# Side-chain swaps in a nanobody against a RelE/ParE family toxin

Acidic and hydrophobic side chains lie close together on the helices of this site, beside a strand with exposed backbone. A binder must cover the nonpolar surface without stranding charges or hydrogen-bonding groups away from water. The target is a type II toxin-antitoxin system RelE/ParE family toxin from Pseudomonadaceae. All structures and binding changes here are computed predictions, not observations.

Target: MSKSIRLRPEVEAELEAAIDWYEACAPGLGSDFIRAVEASLASIERNPEYYQIVFDTARRALLRRFPYALIYSIEPDAIVIVACLHTRQNPDRWQQRVE

Starting nanobody: QVQLQESGGGLVQAGGSLRLSCAGSGRPLSDYTMAWFRQAPGKEREFVSSIMARLNLEVYRDSVKGRFTIARDNAANAVYLQMNSLKPEDTAVYYCAAREIGKSYEYWGQGTQVTVSS

Co-folded model of the target and the binder:
């Protein structure tokens, strides 16, 4: 039984900012970022407990090719994406979203 | 450029269900992040739910998660909001809105009234 994937509200803007930034760097690079996100989401959905916990119940999945990570938690009914942030960003920006 | 029209609102008893529809014309809604907002009289307009352009990932305000479901139907060029377990506090005018990646919501429907009686 697969779990649905939901986002915390902040993640929509984080994903869009990264997509927009990479597309401005080079045509098509935003689409490559989208594909990397899709691959990570598929990996998380296939094996939610594969990635190690990095804070409380939150786990971190690094994107291929890009220095970004998806931060997520597993809830009984859903996988909740808590953040999509550059790997060098301060974890305080998302740790308050883990409950 | 894109035009939005909501439908499906009405009067329903607490605990009931409604399905709102947002029909798009002029452009494919798949190009947009689509959202539902609502506004009760005397209150600020508030976010209800969105579905991202491209990735189709869903966001819900906390008070509606588990009760409301957003869905996109590209063949019909429409977005839906399935509202279950309705409460009187869900009474509001519901608006469909669209935005491009990285922009604010520029395109809005006219709104559809949802009234939940106790």
């Amino acid at each position: 039984m697969s779990k649905s994937i939901r986002l915390r509200p902040e993640v929509e803007a984080e994903l869009e900012a990264a997509i927009d930034w990479y597309e401005a760097c080079a045509p098509g690079l935003g689409s490559d970022f989208i594909r990397a996100v899709e691959a990570s989401l598929a990996s998380i959905e296939r094996n939610p407990e594969y990635y190690q916990i990095v804070f409380d119940t939150a786990r971190r999945a690094l994107l291929r090719r890009f220095p970004y990570a998806l931060i997520y938690s597993i809830e009984p009914d859903a996988i909740v994406i808590v953040a999509c942030l550059h790997t060098r960003q301060n974890p305080d920006r998302w740790q308050q979203r883990v409950e | 450029q894109v035009q939005l029209q909501e439908s499906g609102g009405g009067l329903v008893q607490a605990g009931g269900s409604l399905r709102l529809s947002c029909a798009g014309s002029g452009r494919p809604l798949s190009d947009y992040t689509m959202a539902w907002f609502r506004q009760a009289p005397g209150k600020e307009r508030e976010f209800v739910s969105s579905i991202m352009a491209r990735l189709n990932l869903e966001v819900y305000r906390d008070s509606v998660k588990g009760r409301f479901t957003i869905a996109r139907d590209n063949a019909a060029n429409a977005v839906y909001l399935q509202m279950n377990s309705l409460k009187p506090e869900d009474t509001a005018v519901y608006y469909c809105a669209a935005r491009e990646i990285g922009k604010s919501y520029e395109y809005w429907g006219q709104g559809t009234q949802v009234t939940v009686s106790s």

Numbering runs sequentially along each chain, without an antibody scheme. Initially, the binder's CDR2 loop meets the target's strand and hydrophobic residues, while CDR1, CDR2 and CDR3 together engage target Glu12 and Glu16. Each trial alters the parent sequence, meaning the best binder so far.

## Trial 1: glycine in place of Arg99

This CDR3 swap is a probable impairment. Arg99 forms salt bridges with target Glu12 and Glu16, whereas glycine only grazes target Arg35 in a different pose. The arginine's charge appears to help position the binder.

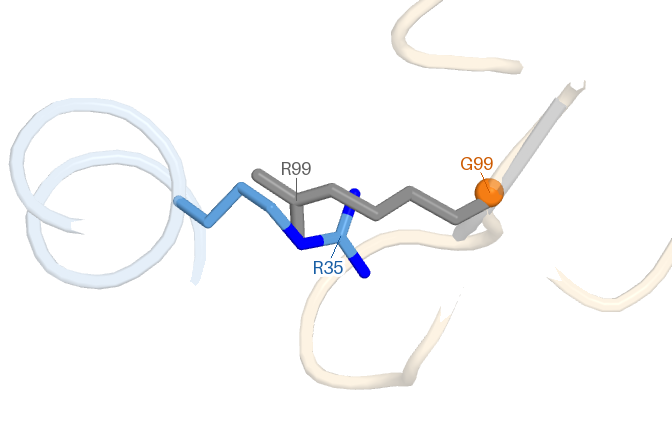
Glycine in place of Arg99 near target Arg35, with the old binder laid onto the new pose (old side chain gray, new orange, target residues blue). Dashes in these pictures mark polar contacts in a single prediction; some don't hold up in repeat predictions, and the text doesn't count them.

## Trial 2: asparagine in place of Ser50, isoleucine in place of Leu55

The predicted change for these CDR2 swaps is a large decrease in binding. Ser50 hydrogen-bonds to target Glu12, and Leu55 rests against target Ile34, Val37 and Glu38. The variant has no reliable pose, so whether the longer amide or the altered branching is responsible remains open.

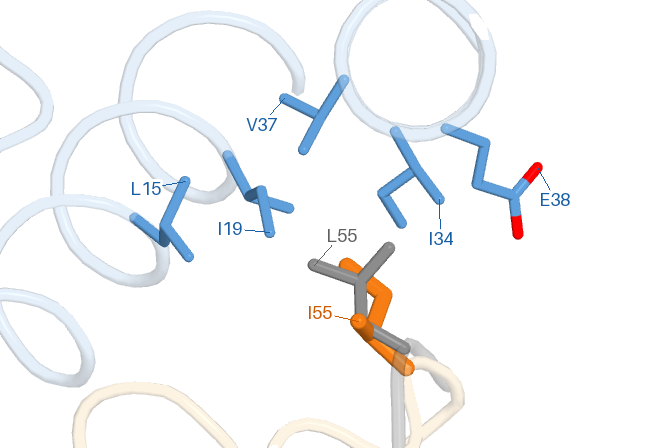
Isoleucine in place of Leu55 near target Ile34, Val37 and Glu38, overlaid on the earlier pose.

## Trial 3: methionine in place of Val59

In silico, this CDR2 variant's affinity falls far below the parent's. Valine sits against target Leu7 and Pro9; with methionine, no convincing complex emerges. Both are hydrophobic, which suggests that a compact shape matters here.

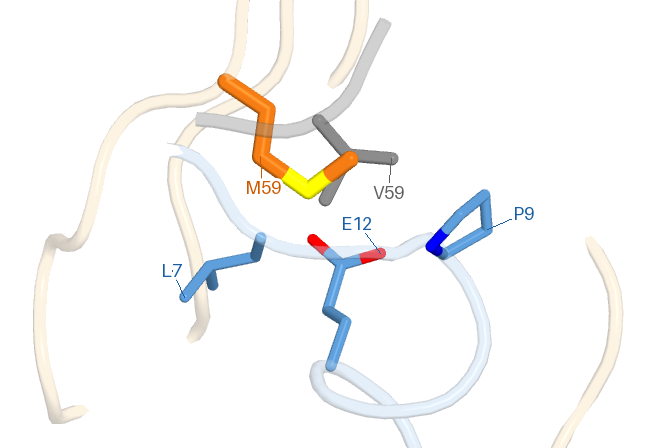
Methionine in place of Val59, with target Leu7, Pro9 and Glu12.

## Trial 4: tyrosine in place of Ile101, aspartate in place of Ser104

With these CDR3 swaps, modelled binding rises, and both are carried forward. Isoleucine contacts target Glu16, while the larger tyrosine also reaches target Ile19. Neither residue at binder position 104 makes a lasting contact. The ring's wider coverage is a plausible explanation, though the swaps are not separated.

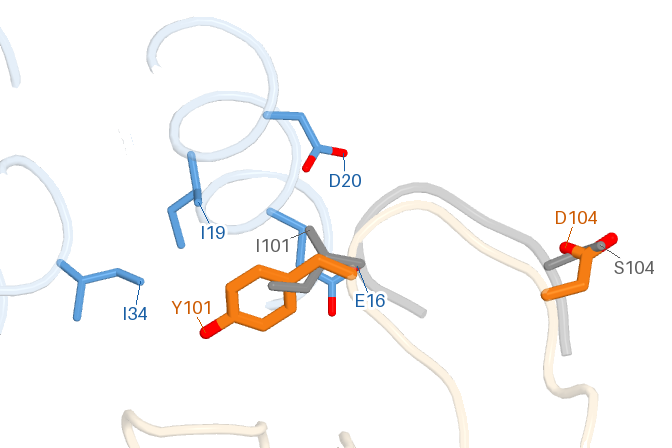
Tyrosine in place of Ile101 and aspartate in place of Ser104, with target Glu16, Ile19 and Asp20.

## Trial 5: tyrosine in place of Arg54, alanine in place of Leu57

These CDR2 swaps are predicted to weaken binding. Tyrosine keeps arginine's contact with target Ile34 but loses its hydrogen bond to target Ser31. Alanine still touches target Ile5 and Leu7 but no longer reaches Leu41, and binder Leu55 leaves target Ile34. New hydrogen bonds from binder Glu58 and Tyr101 to the target backbone apparently fail to offset the thinner packing.

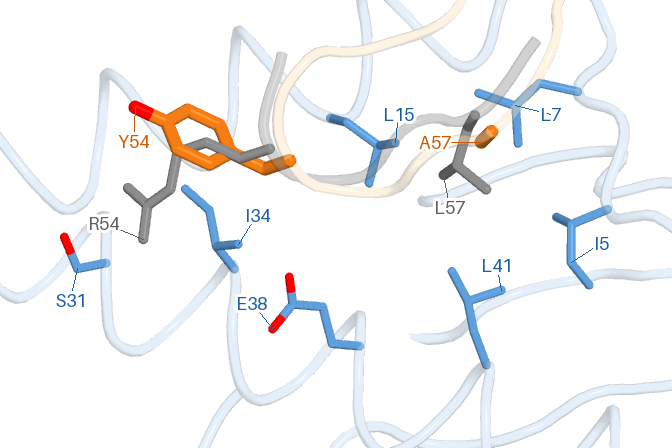
Alanine in place of Leu57 and tyrosine in place of Arg54, with target Leu7, Ile34 and Leu41.

## Trial 6: isoleucine in place of Thr33, tyrosine in place of Arg54

This pair is a probable severe impairment. In the parent, Thr33 of CDR1 only brushes target Glu12 and Glu16, while Arg54 meets target Ser31 and Ile34. The variant cannot be placed with confidence. Replacing a hydroxyl with hydrocarbon beside carboxylates may be costly, but that swap is not isolated.

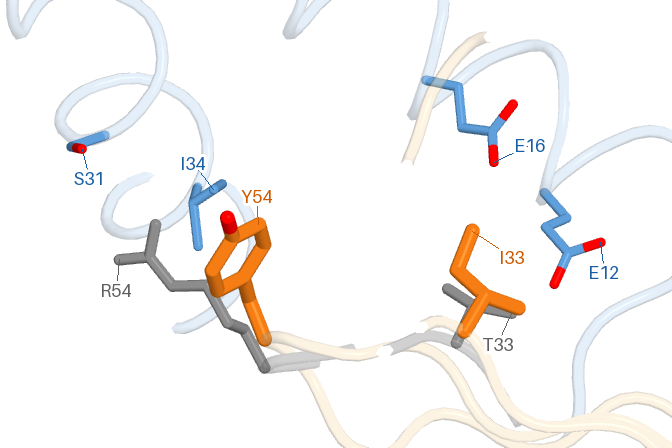
Tyrosine in place of Arg54 and isoleucine in place of Thr33, with target Glu12, Glu16, Ser31 and Ile34.

## Trial 7: arginine in place of Tyr101

The computed change is an increase in binding, and arginine joins the parent sequence. It keeps tyrosine's packing against target Glu16 and Ile19 and adds Asp20, with which it forms a salt bridge. A long aliphatic stem with a positive tip seems well matched to this partly nonpolar, partly acidic helix.

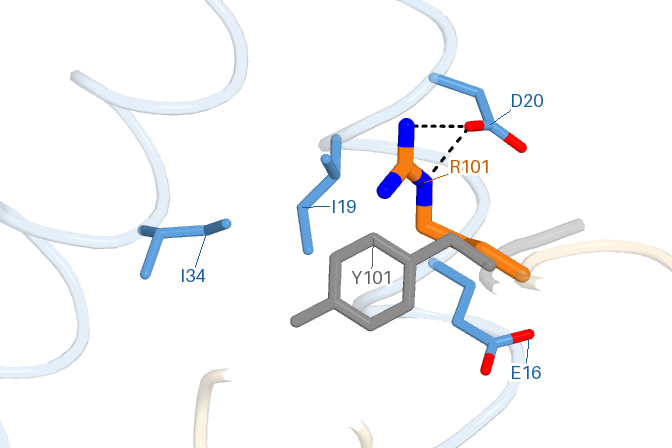
Arginine in place of Tyr101, with target Glu16, Ile19 and Asp20.

## Trial 8: tyrosine in place of Arg54, valine in place of Glu58

In silico, this variant's affinity improves on the parent's, and both CDR2 swaps are kept. Arg54 now only skims the target, whereas tyrosine settles against target Ile34. Valine preserves the backbone hydrogen bond to target Leu7 and adds packing against Arg6, and binder Thr33 regains a hydrogen bond to target Glu16. Tyrosine's nonpolar face and valine's preference for strands could both contribute.

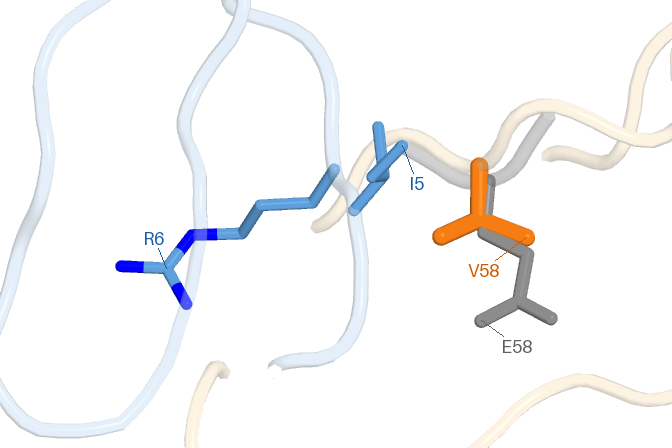
Valine in place of Glu58, with target Ile5 and Arg6.

## Trial 9: histidine in place of Met52, asparagine in place of Arg101

With these swaps, modelled binding drops sharply, and no dependable pose remains. Met52 of CDR2 lies across target Glu12, Leu15 and Glu16, a surface that a rigid, polar ring may fit poorly. Asparagine also lacks the charge that pairs Arg101 with target Asp20.

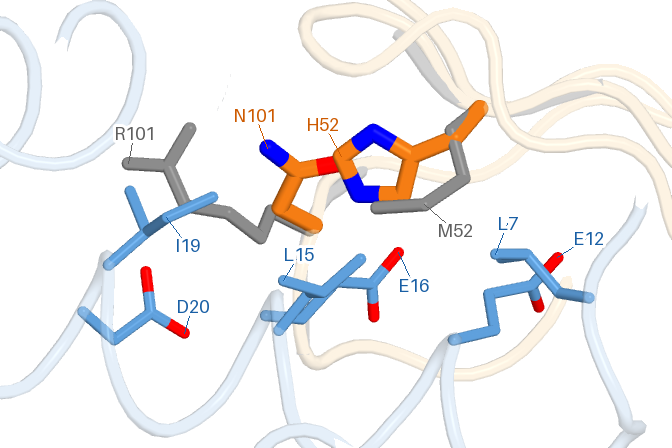
Histidine in place of Met52 and asparagine in place of Arg101 near target Leu15, Glu16 and Asp20, overlaid on the earlier pose.

## Trial 10: glutamate in place of Val58, glycine in place of Arg99

Together these are expected to weaken binding greatly. The pose changes: position 58 leaves target Arg6 and Leu7 and merely grazes Ile19, and glycine replaces the salt bridges to target Glu12 and Glu16 with no stable contact. Earlier parents accommodate Glu58, so losing Arg99 probably drives the displacement.

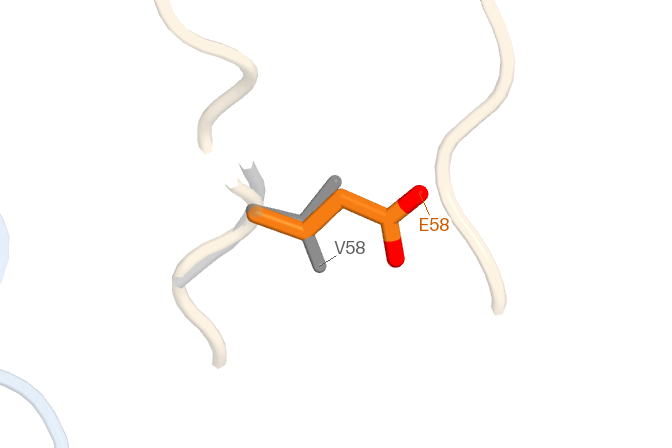
Glutamate in place of Val58, with the old binder laid onto the new pose and no target residue close enough to draw.

## Trial 11: tyrosine in place of Thr33, arginine in place of Ser50

The probable effect is a major impairment. Thr33 and Ser50 hydrogen-bond to target Glu16 and Glu12, respectively, and the variant yields no trustworthy pose. Both replacements can donate hydrogen bonds, so their bulk is a plausible obstacle.

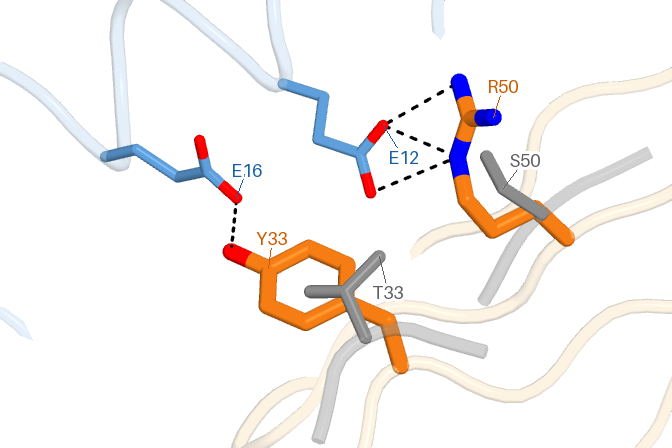
Tyrosine in place of Thr33 and arginine in place of Ser50, with target Glu12 and Glu16.

## Trial 12: tyrosine in place of Val58, tryptophan in place of Val59

The predicted change is a steep decrease in binding. Both aromatics retain the valines' contacts with target Arg6, Leu7 and Pro9. Tyrosine adds hydrogen bonds to target Ser4 and the Ile5 backbone, and tryptophan adds one to Glu12. These contacts do not explain the loss, although methionine also fares badly at position 59.

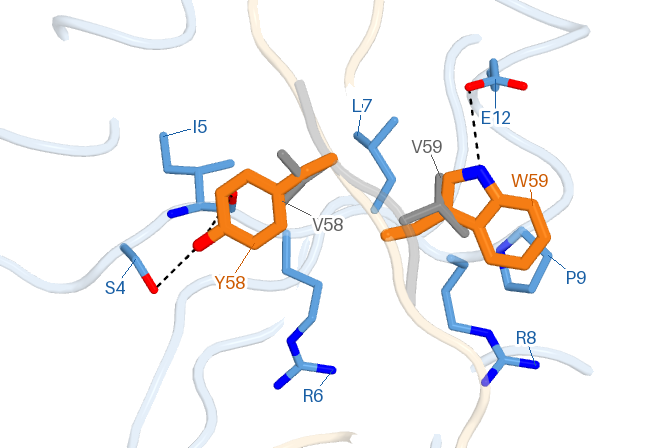
Tyrosine in place of Val58 and tryptophan in place of Val59, with target Ser4 to Pro9 and Glu12.

## Trial 13: alanine in place of Leu57, tyrosine in place of Arg101

In silico, affinity declines markedly relative to the parent. Alanine touches target Leu7 but loses Leu41, and tyrosine covers the same helix residues as arginine without the salt bridge to target Asp20. Binder Thr33 and Leu55 also lose target Glu16 and Ile34, respectively, suggesting a general loosening.

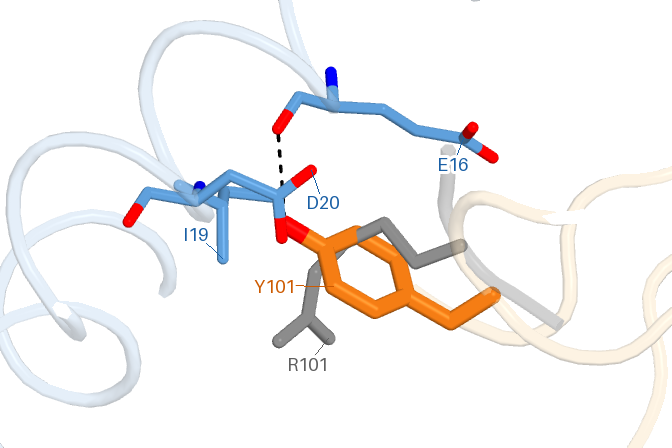
Tyrosine in place of Arg101, with target Glu16, Ile19 and Asp20.

## Trial 14: isoleucine in place of Thr33, tyrosine in place of Arg101

Here modelled binding falls steeply, leaving no credible pose. The swaps remove the hydroxyl that meets target Glu16 and the charge that meets Asp20. Because earlier parents dock with Tyr101, suspicion falls on Ile33.

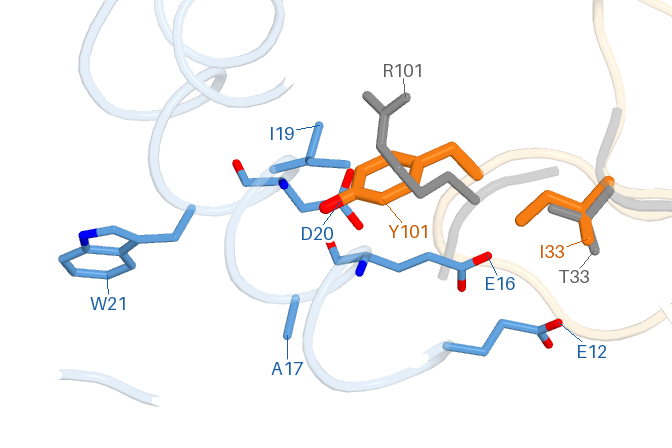
Tyrosine in place of Arg101 and isoleucine in place of Thr33 near target Glu12, Glu16 and Asp20, overlaid on the earlier pose.

## Trial 15: arginine in place of Met52, tyrosine in place of Arg101

These swaps are predicted to weaken binding severely, again without a reliable pose. Besides forfeiting the salt bridge to target Asp20, the variant puts a charge where methionine covers target Leu15. As with histidine, polarity may suit position 52 poorly despite the neighbouring glutamates.

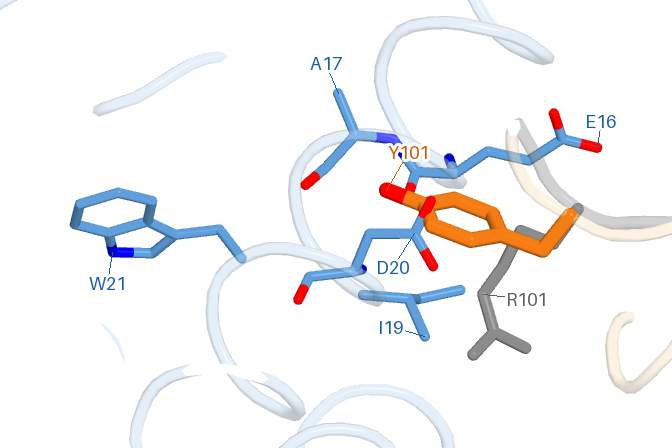
Tyrosine in place of Arg101 near target Glu16, Ile19 and Asp20, overlaid on the earlier pose.

## Trial 16: tyrosines in place of Leu57 and Val58

This pair probably impairs binding substantially. Tyr57 adds target Ile5 to leucine's contacts, and Tyr58 keeps valine's while hydrogen-bonding to target Ser4. Binder Val59 gains target Arg8, and framework Lys65 gains a salt bridge to target Glu75. However, binder Leu55 loses target Ile34 and Val37, so the rings may lever CDR2 off that helix.

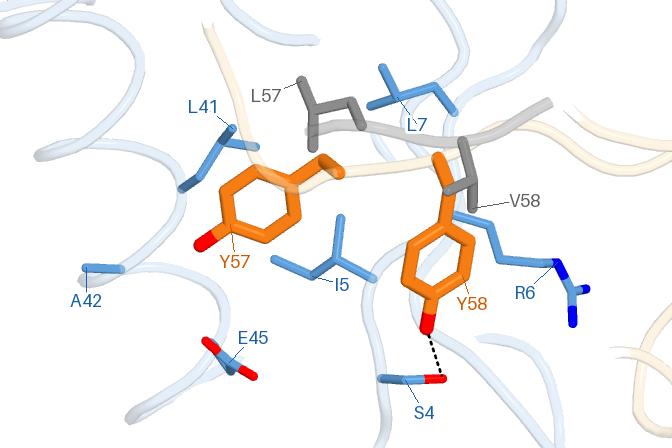
Tyrosines in place of Leu57 and Val58, with target Ser4 to Leu7 and Leu41.

## Trial 17: glutamine in place of Leu55, leucine in place of Arg99

The computed change is a large decrease in binding. In a different pose, position 55 abandons target Ile34, Val37 and Glu38 for Ser4, Ile5 and Glu45, while position 99 trades its salt bridges for packing against target Ser31 and Ile34. Exchanging polar and nonpolar character seems to mismatch both positions with their original partners.

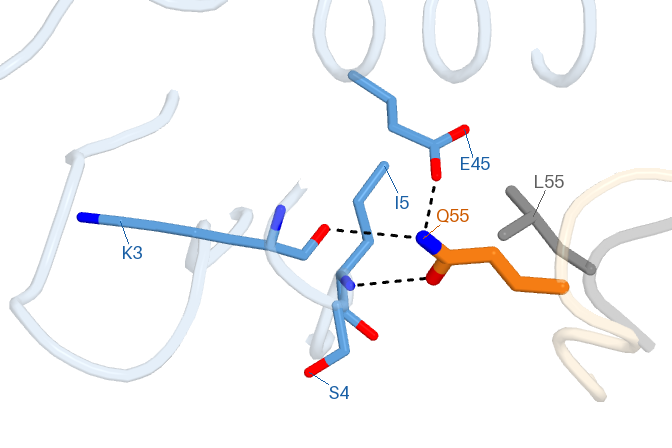
Glutamine in place of Leu55 near target Ser4, Ile5 and Glu45, with the old binder laid onto the new pose.

## The resulting design

The best design, from trial 8, carries Tyr54, Val58, Arg101 and Asp104. Its modelled interface is confident, and its predicted binding far exceeds that of the start.

Final nanobody: QVQLQESGGGLVQAGGSLRLSCAGSGRPLSDYTMAWFRQAPGKEREFVSSIMAYLNLVVYRDSVKGRFTIARDNAANAVYLQMNSLKPEDTAVYYCAARERGKDYEYWGQGTQVTVSS

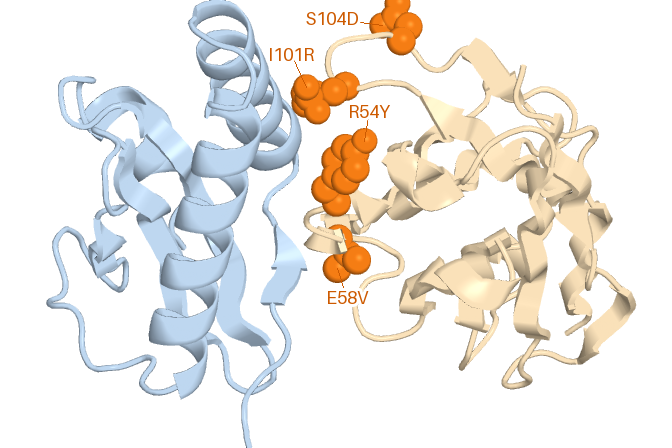
The final complex, with the target pale blue, the binder pale orange and side chains that differ from the start as orange spheres.

## What the target asks of a binder

Along the acidic helix, the predictions favor binder Arg99 against target Glu12 and Glu16, Arg101 reaching target Asp20, and small hydroxyl side chains at binder positions 33 and 50. The hydrophobic surface calls for binder Met52 over target Leu15, Tyr54 and Leu55 at target Ile34, and Leu57 spanning target Leu7 and Leu41. Compact valines at binder positions 58 and 59 suit the strand, where the backbone pairs with target Leu7.

The predictions disfavor removing either arginine, enlarging positions 33, 50 or 59, making 52 or 55 polar, shortening 57, and placing aromatics at 57 to 59, even when these add contacts. Single swaps support the preferences at 59, 99 and 101; the rest are inferred from paired swaps and are less certain.